# Editing an antibody Fv against a PIN domain-containing protein

The target is a PIN domain-containing protein from Actinomycetota, or possibly one domain of it: MAVGRAERQAERRPRFQEVFGRDAGAALELIELVELAWHDCYDEITPPANVIEDIVVSSEGSLAKLISAARLAVTDARDLQLLAEDIRSGRGRRRN

The starting Fv: VH: QVQLQHSGGGLEQPGGSLRISCAASGFTFSSSWMSWVRQAPGKGLQWVSTIKNIRNETHYADSVRGRFTVSRDTSKNMVYLQMNSLRVEDTALYYCVKSDGGVQFWGQGTLVTVSS VL: DIQMTQSPATLSVSPGETVTLSCRASQSFIFPLAWYRHKAGQAPMILVSGTSNRVSGAPARFSGSGYGTEFTLTITSLQSEDFAVYYCLQKFIYPNTFGQGTKVEVK

The two are predicted to dock like this:
Amino acid sequence: MAVGRAERQAERRPRFQEVFGRDAGAALELIELVELAWHDCYDEITPPANVIEDIVVSSEGSLAKLISAARLAVTDARDLQLLAEDIRSGRGRRRN
Amino acid sequence: QVQLQHSGGGLEQPGGSLRISCAASGFTFSSSWMSWVRQAPGKGLQWVSTIKNIRNETHYADSVRGRFTVSRDTSKNMVYLQMNSLRVEDTALYYCVKSDGGVQFWGQGTLVTVSS
Amino acid sequence: DIQMTQSPATLSVSPGETVTLSCRASQSFIFPLAWYRHKAGQAPMILVSGTSNRVSGAPARFSGSGYGTEFTLTITSLQSEDFAVYYCLQKFIYPNTFGQGTKVEVK
Repeated sequence: MAVGRAERQAERRPRFQEVFGRDAGAALELIELVELAWHDCYDEITPPANVIEDIVVSSEGSLAKLISAARLAVTDARDLQLLAEDIRSGRGRRRN
Repeated sequence: QVQLQHSGGGLEQPGGSLRISCAASGFTFSSSWMSWVRQAPGKGLQWVSTIKNIRNETHYADSVRGRFTVSRDTSKNMVYLQMNSLRVEDTALYYCVKSDGGVQFWGQGTLVTVSS
Repeated sequence: DIQMTQSPATLSVSPGETVTLSCRASQSFIFPLAWYRHKAGQAPMILVSGTSNRVSGAPARFSGSGYGTEFTLTITSLQSEDFAVYYCLQKFIYPNTFGQGTKVEVK
């Protein structure tokens, strides 16, 4: 069974502070909205850790890109995976 | 304590219709997905349909699409499966499944037999 | 549609053994795979969801893993109630699909 909301947020906070700086709080709130959509898409409480990391990588530290990556996560997670891999490899690719 | 109570099973002829239902008791859930899963004699499990909690969005296995309709009454914690144009291959034990975030409750199943 | 193929079809083992059951997808997907134990005369019981998340109430001896097209369920120290049929289910796309099952039987 997944841990509670507060525990998940606490576990994610260090990485989100690293990537989003002063925007980390807002970024964490956006992930909580993603969890609601994830539950609606897949009947799971929270995305797997690797999906969360793909969202973070694809955001490139930007809240605007975080919103786009989050939408991809719940509409076509395979496209999110490809986007994150392109960014990790240095090719960079942008999606809505 | 969550319990799922099946009703409506039985014997029908090919081409006939039958409605089966499942009632949740012991609490009220507004956030749950409800699914039907069936098992034909001597076969494995087959997913039949799902109705989602918020928009009543429905999905069906290809073999039943256009013939079966899943619906729910959230005020009564009921889910229904209307089965039309029944075929012999629809013969199975039908389970309703209540699901919320990976936590699932299964009924004991109701038998639907389609034969001439 | 994604087809799920389970192996082996039947596994004969003794109580206390550790076993690994396999489930292969016909195309790659990301995570909403579940494992079920189905004992004769009972409703199926979910053990694992999200590929690796043991469901509340499922015994600690069950663990799942997988990536891409390859998924496994590991049962450590089999108990008498574990002699049953096991199914995987993908919930990534509709139609959702079960594997054909693996029967675990006493040797």

The site centers on target residues 38 to 45, where a helix runs into a loop. This stretch mixes rings (Trp38, His39, Tyr42) with acids (Asp40, Asp43, Glu44). The heavy chain meets target His39 through Asp43, while the light chain covers target Tyr42 and Glu44 and reaches Arg78 and Gln81 on another helix. Numbering is sequential along each chain.

All structures and outcomes here are computed, and none is measured in a lab.

## 1. Light G50Y

If light G50Y is made, the Fv is predicted to bind far worse. The backbone of light Gly50, in CDR-L2, hydrogen-bonds to target Glu44. The mutant cannot be placed reliably on the target, so its contacts are unknown, but a tyrosine ring may not fit where the backbone comes so close. The starting Fv remains the working design.

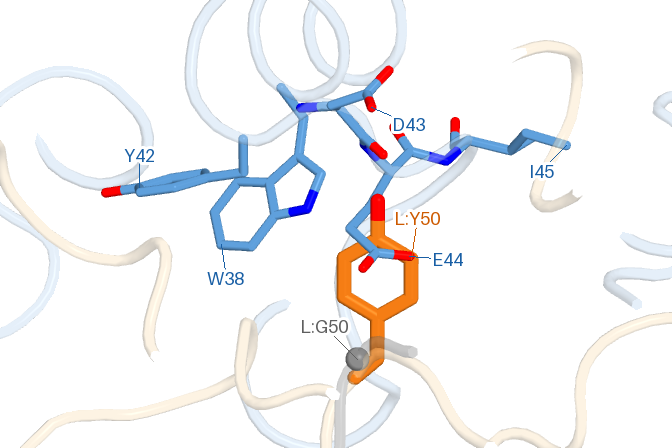
Light G50Y is laid onto the earlier pose, with the old side chain gray, the new one orange, and target Trp38 and Tyr42 through Ile45 blue. Here and below, any dashes link polar atoms that lie close in one sampled model; the discussion ignores those that don't recur across predictions.

## 2. Light F29S

The modeled complex suggests that light F29S leaves binding about unchanged. Light Phe29, in CDR-L1, has no consistent partner, and serine only grazes target Arg78. Heavy Trp33 also loses its packing against target Asp40. The phenyl ring seems dispensable here, and the edit is not kept.

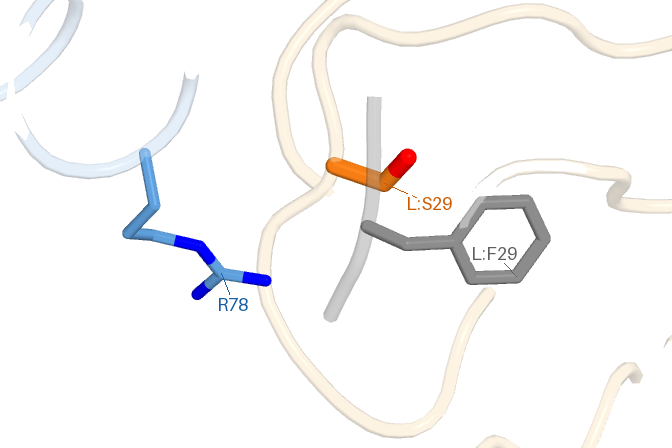
Light F29S is shown with target Arg78.

## 3. Heavy S31G

Against the target, heavy S31G is predicted to perform on par with the working design. Heavy Ser31, in CDR-H1, just brushes target His39, and glycine makes no lasting contact. So marginal a touch probably contributes little. The working design stays as it is.

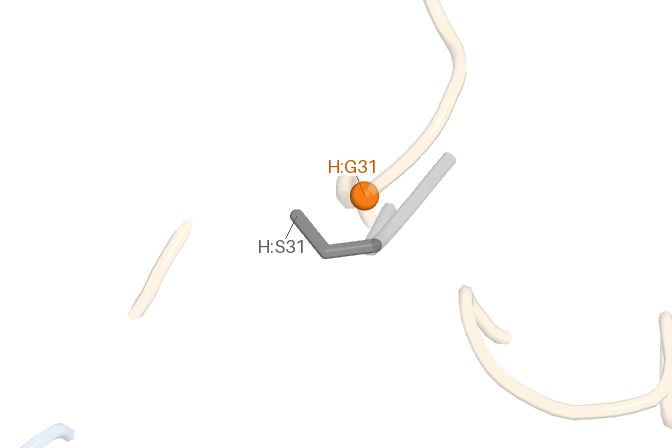
Heavy S31G is shown with no target residue near enough to draw.

## 4. Heavy S99N/light F92I

Heavy S99N/light F92I looks like a large step backward in the prediction. In the working design, heavy Ser99 in CDR-H3 hydrogen-bonds to target Asp43, and light Phe92 in CDR-L3 rests against target Tyr42 and Arg78. The mutant has no trustworthy pose and is dropped. The longer asparagine may spoil the hydrogen bond, or branched isoleucine may be a poor substitute for a flat ring, but the effects cannot be separated.

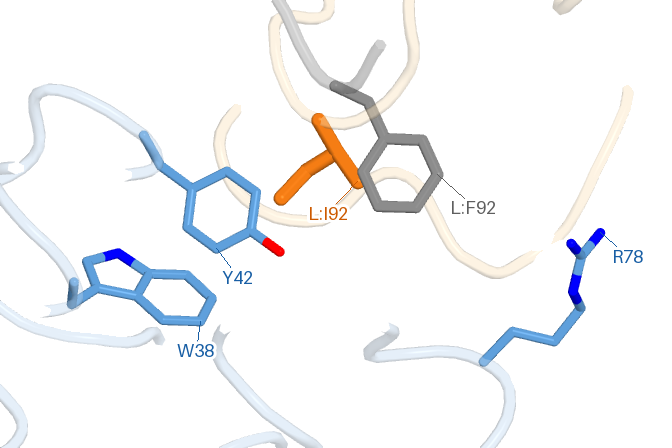
Light F92I is shown with target Trp38, Tyr42 and Arg78.

## 5. Heavy I54R/light F29S

With heavy I54R/light F29S, the Fv is expected to bind about equally well. Heavy Ile54, in CDR-H2, has no stable contact, whereas arginine forms a salt bridge with target Asp40. Light position 29 stays disengaged before and after. Meanwhile heavy Trp33 loses its packing with target Asp40, and light Phe92 with target Tyr42. These losses may offset the bridge, or a bridge exposed to water may be worth little. Neither edit is kept.

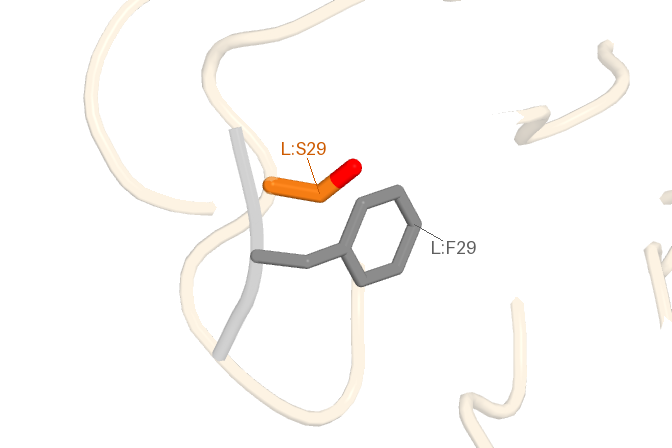
Light F29S is shown with no target residue in drawing range.

## 6. Heavy S31G/light P32V

The modeled complex suggests that heavy S31G/light P32V tightens binding. Light Pro32, in CDR-L1, lies against target Tyr42, while valine packs against target Trp38 and Glu44. Heavy Gly31 again gives up the faint touch on target His39.

Since heavy S31G alone makes little difference, valine is the likelier source of the gain. Its compact, nonpolar side chain may suit the tryptophan ring and the carbon stem of the glutamate. Both edits enter the working design.

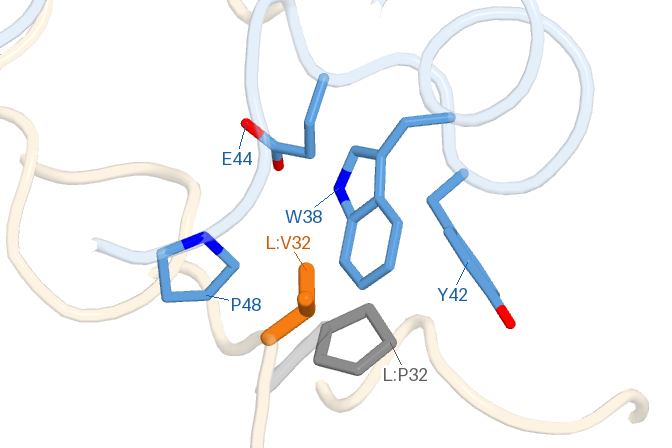
Light P32V is shown with target Trp38, Tyr42, Glu44 and Pro48.

## 7. Heavy D100H

Heavy D100H is computed to perform about as well as the working design. Heavy Asp100, in CDR-H3, hydrogen-bonds to target His39 but puts a negative charge near target Asp43. Histidine only skims these residues, so relief from repulsion may be canceled by the lost bond. Elsewhere, light Phe29 gains packing with target Gln81, and light Tyr67 loses it with target Asn50. The edit is set aside.

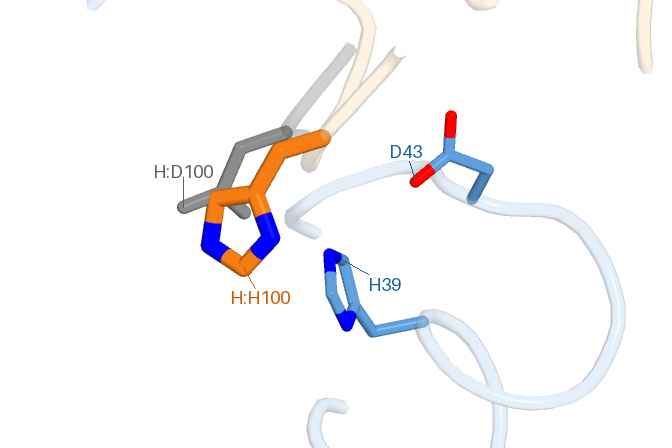
Heavy D100H is shown with target His39 and Asp43.

## 8. Heavy D100P/light V32G

As modeled, heavy D100P/light V32G looks like a step backward. Heavy Pro100 packs against target His39 in place of the hydrogen bond. Light Gly32 trades valine's packing against target Trp38 and Glu44 for a backbone hydrogen bond to that glutamate.

Nearby, heavy Gly102 loses its backbone bond to target Asp43, light Ser49 loses its bond to target Glu44, and the salt bridge of light Lys91 moves from target Glu44 to Asp43. Proline may distort CDR-H3, glycine may leave a gap, or both. Neither is carried forward.

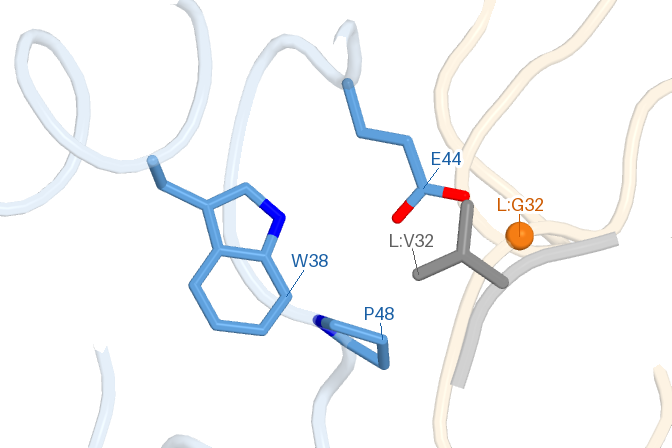
Light V32G is shown with target Trp38, Glu44 and Pro48.

## 9. Heavy D100Y/light S49R

If heavy D100Y/light S49R is made, predicted binding stays about the same. Heavy Tyr100 sheds the charge and leans on target His39 without the hydrogen bond. In the framework, light Arg49 replaces serine's hydrogen bond to target Glu44 with packing and a salt bridge.

Heavy Gly102 gains a hydrogen bond to target Asp43, and light Phe31 reaches target Asn50. However, light Phe31 and Val32 come off target Trp38, the valine also leaves target Glu44, and heavy Glu57 nears the like charge of target Asp40. Gains and losses plausibly balance, and the edits are not kept.

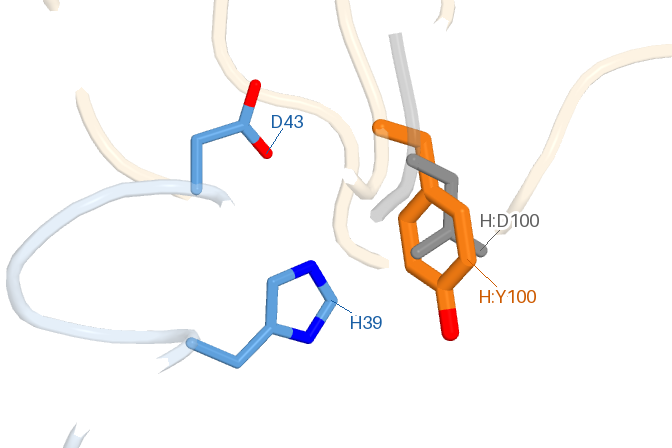
Heavy D100Y is shown with target His39 and Asp43.

## 10. Light Y94W

The modeled complex points to tighter binding with light Y94W. Neither tyrosine nor tryptophan at this CDR-L3 position holds a consistent contact with the target, and light Phe31 loses its packing against target Trp38. The contacts do not explain the gain. Light Trp94 joins the working design.

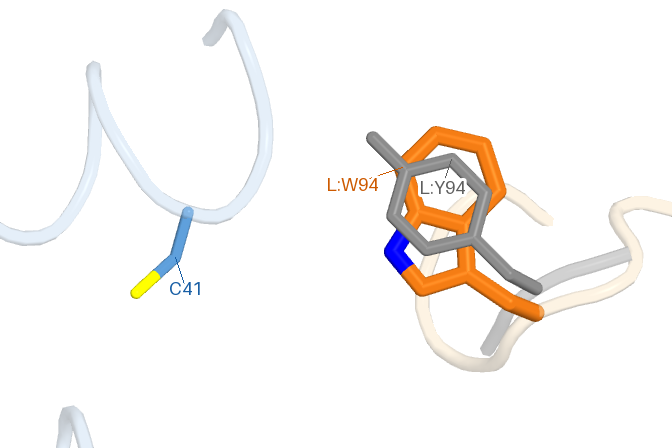
Light Y94W is shown with target Cys41.

## 11. Light V32K/G50Y

Against the target, light V32K/G50Y is predicted to perform far worse than the working design. Before the edits, light Val32 nestles against target Trp38, Tyr42 and Glu44, and the light Gly50 backbone bonds to the same glutamate. Afterward, no dependable pose emerges. Lysine could complement the acid, but both new side chains may be too large for this space. Light G50Y is already very damaging alone, so lysine's share is unknown. Both edits are dropped.

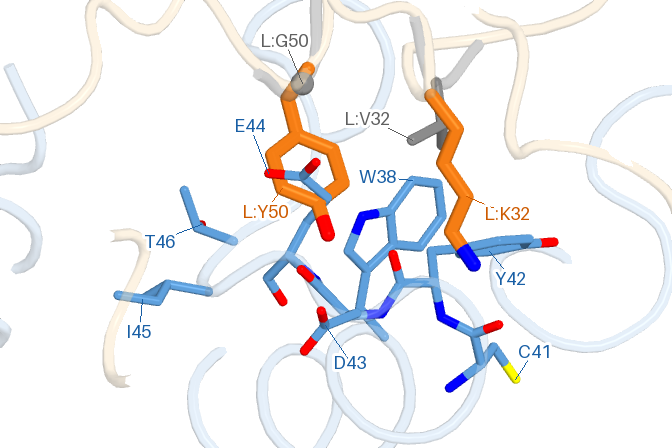
Light V32K/G50Y is laid onto the earlier pose beside target Trp38 and Cys41 through Thr46.

## 12. Heavy D100N/light F29S

Heavy D100N/light F29S looks like a large improvement in predicted binding. Heavy Asn100 keeps the hydrogen bond to target His39 without a negative charge beside target Asp43. Light Phe29, which by now rests on target Arg78, gives way to a serine that hydrogen-bonds to target Gln81. Light Phe31 gains packing with target Trp38, and light Phe92 with target Arg78.

Histidine, proline and tyrosine at heavy position 100 also remove the charge, but only asparagine preserves the bond, which may be its advantage. Light F29S has little effect in earlier mutants, yet it makes a new bond here, so neither edit can take sole credit. Both enter the working design.

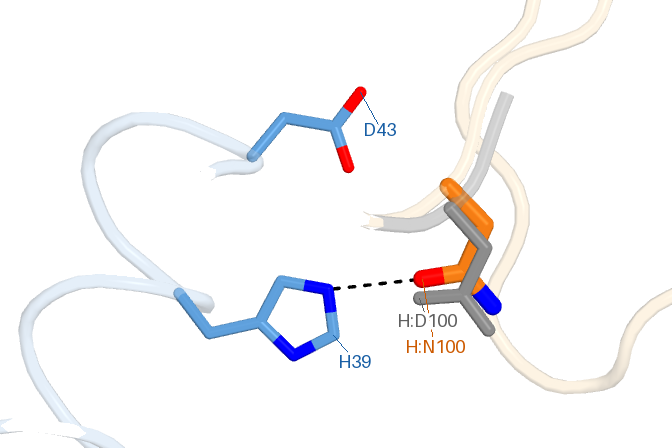
Heavy D100N is shown with target His39 and Asp43.

## 13. Light G50S/R54S

If light G50S/R54S is made, the Fv is expected to bind far worse. Light Ser50 presses against target Glu44 but lacks glycine's backbone hydrogen bond to it. Also in CDR-L2, light Ser54 loses the backbone-to-backbone bond that arginine makes with target Met1, and light Phe92 separates from target Arg78. The result fits a need for glycine at light position 50, although the other edit may contribute. Neither is kept.

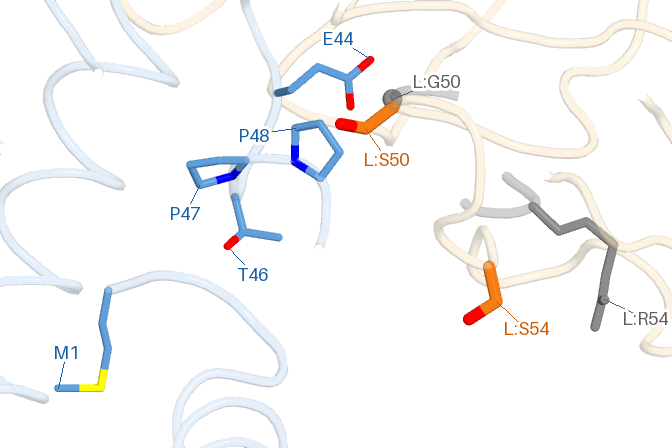
Light G50S/R54S is shown with target Met1, Glu44, Thr46, Pro47 and Pro48.

## 14. Heavy G102R

The modeled complex suggests that heavy G102R loosens binding. Heavy Gly102 hydrogen-bonds backbone to backbone with target Asp43, whereas arginine loses that bond and lies against target Ile45. Heavy Asn100 now bonds to target His39 through its backbone instead of its side chain. The added bulk probably shifts CDR-H3 out of its close fit, and glycine is retained.

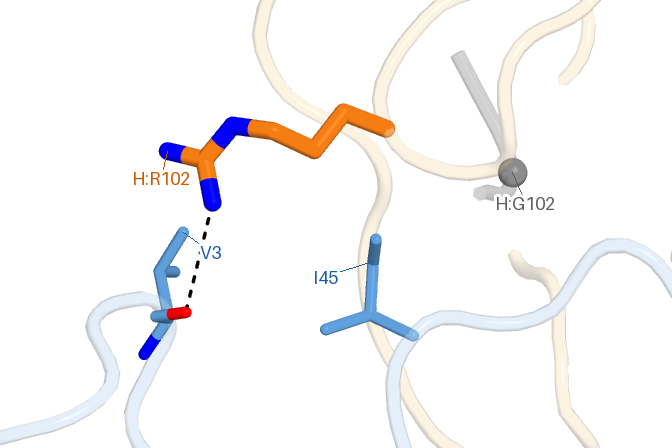
Heavy G102R is shown with target Val3 and Ile45, with the old binder laid onto the new pose.

## 15. Light S28V

Light S28V is predicted to perform on par with the working design. Light Ser28, in CDR-L1, hydrogen-bonds to target Arg78, and valine packs against it instead. Arginine offers both a polar tip and a nonpolar stem, so either contact may serve. The edit is not adopted.

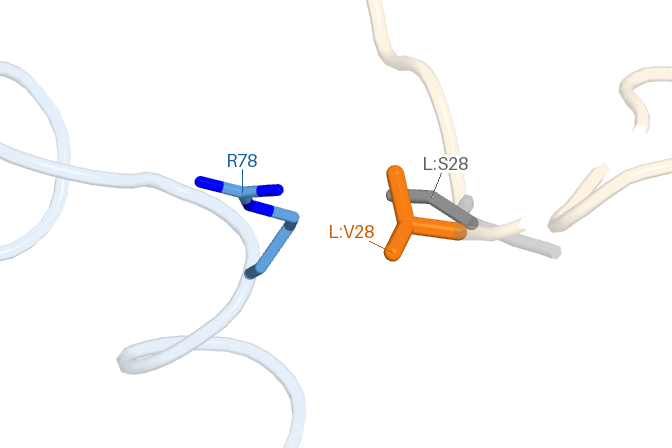
Light S28V is shown with target Arg78.

## The final design and what the target favors

The best design overall is mutant 12, which carries heavy S31G/D100N and light F29S/P32V/Y94W. It is predicted to bind far better than the starting Fv, and its interface is modeled with confidence.

Its sequence: VH: QVQLQHSGGGLEQPGGSLRISCAASGFTFSGSWMSWVRQAPGKGLQWVSTIKNIRNETHYADSVRGRFTVSRDTSKNMVYLQMNSLRVEDTALYYCVKSNGGVQFWGQGTLVTVSS VL: DIQMTQSPATLSVSPGETVTLSCRASQSSIFVLAWYRHKAGQAPMILVSGTSNRVSGAPARFSGSGYGTEFTLTITSLQSEDFAVYYCLQKFIWPNTFGQGTKVEVK

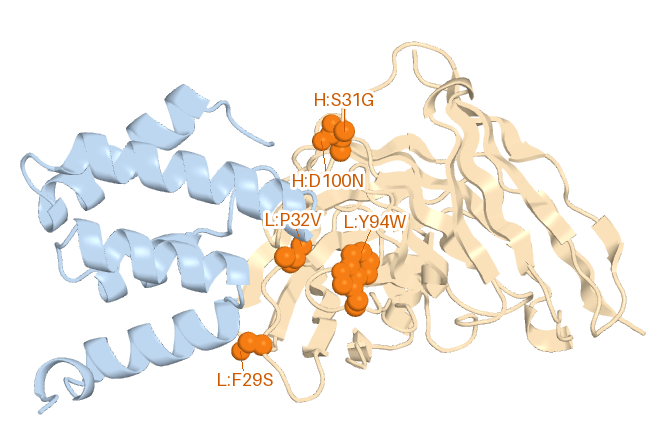
The final complex is shown with the target pale blue, the binder pale orange and the side chains that differ from the start as orange spheres.

On the heavy chain, the predictions favor small, uncharged residues in CDR-H3 against target His39 and Asp43: heavy Ser99 and Asn100 for side-chain hydrogen bonds, and heavy Gly101 and Gly102 for backbone bonds. Heavy Trp33 covers target Cys41 through Asp43 and heavy Lys52 bonds to the backbone of target Asp40, though neither is tested by an edit.

On the light chain, they favor nonpolar packing around target Trp38, Tyr42 and Arg78, supplied by compact light Val32 and aromatic light Phe31 and Phe92. Target Glu44 takes polar contacts from light Ser49, Lys91 and the Gly50 backbone, and target Gln81 from the hydroxyls of light Ser29 and Tyr67. Light Trp94 is favored for reasons that remain unclear.

The predictions argue against adding side chains at light Gly50 or heavy Gly102. On the weaker evidence of paired edits, they also discourage replacing heavy Ser99 or light Val32, Arg54 and Phe92, or putting proline at heavy position 100. Although the site is acidic, mutants that add arginine salt bridges bring no predicted gain, so preserving close packing and backbone hydrogen bonds appears to matter more than adding positive charge.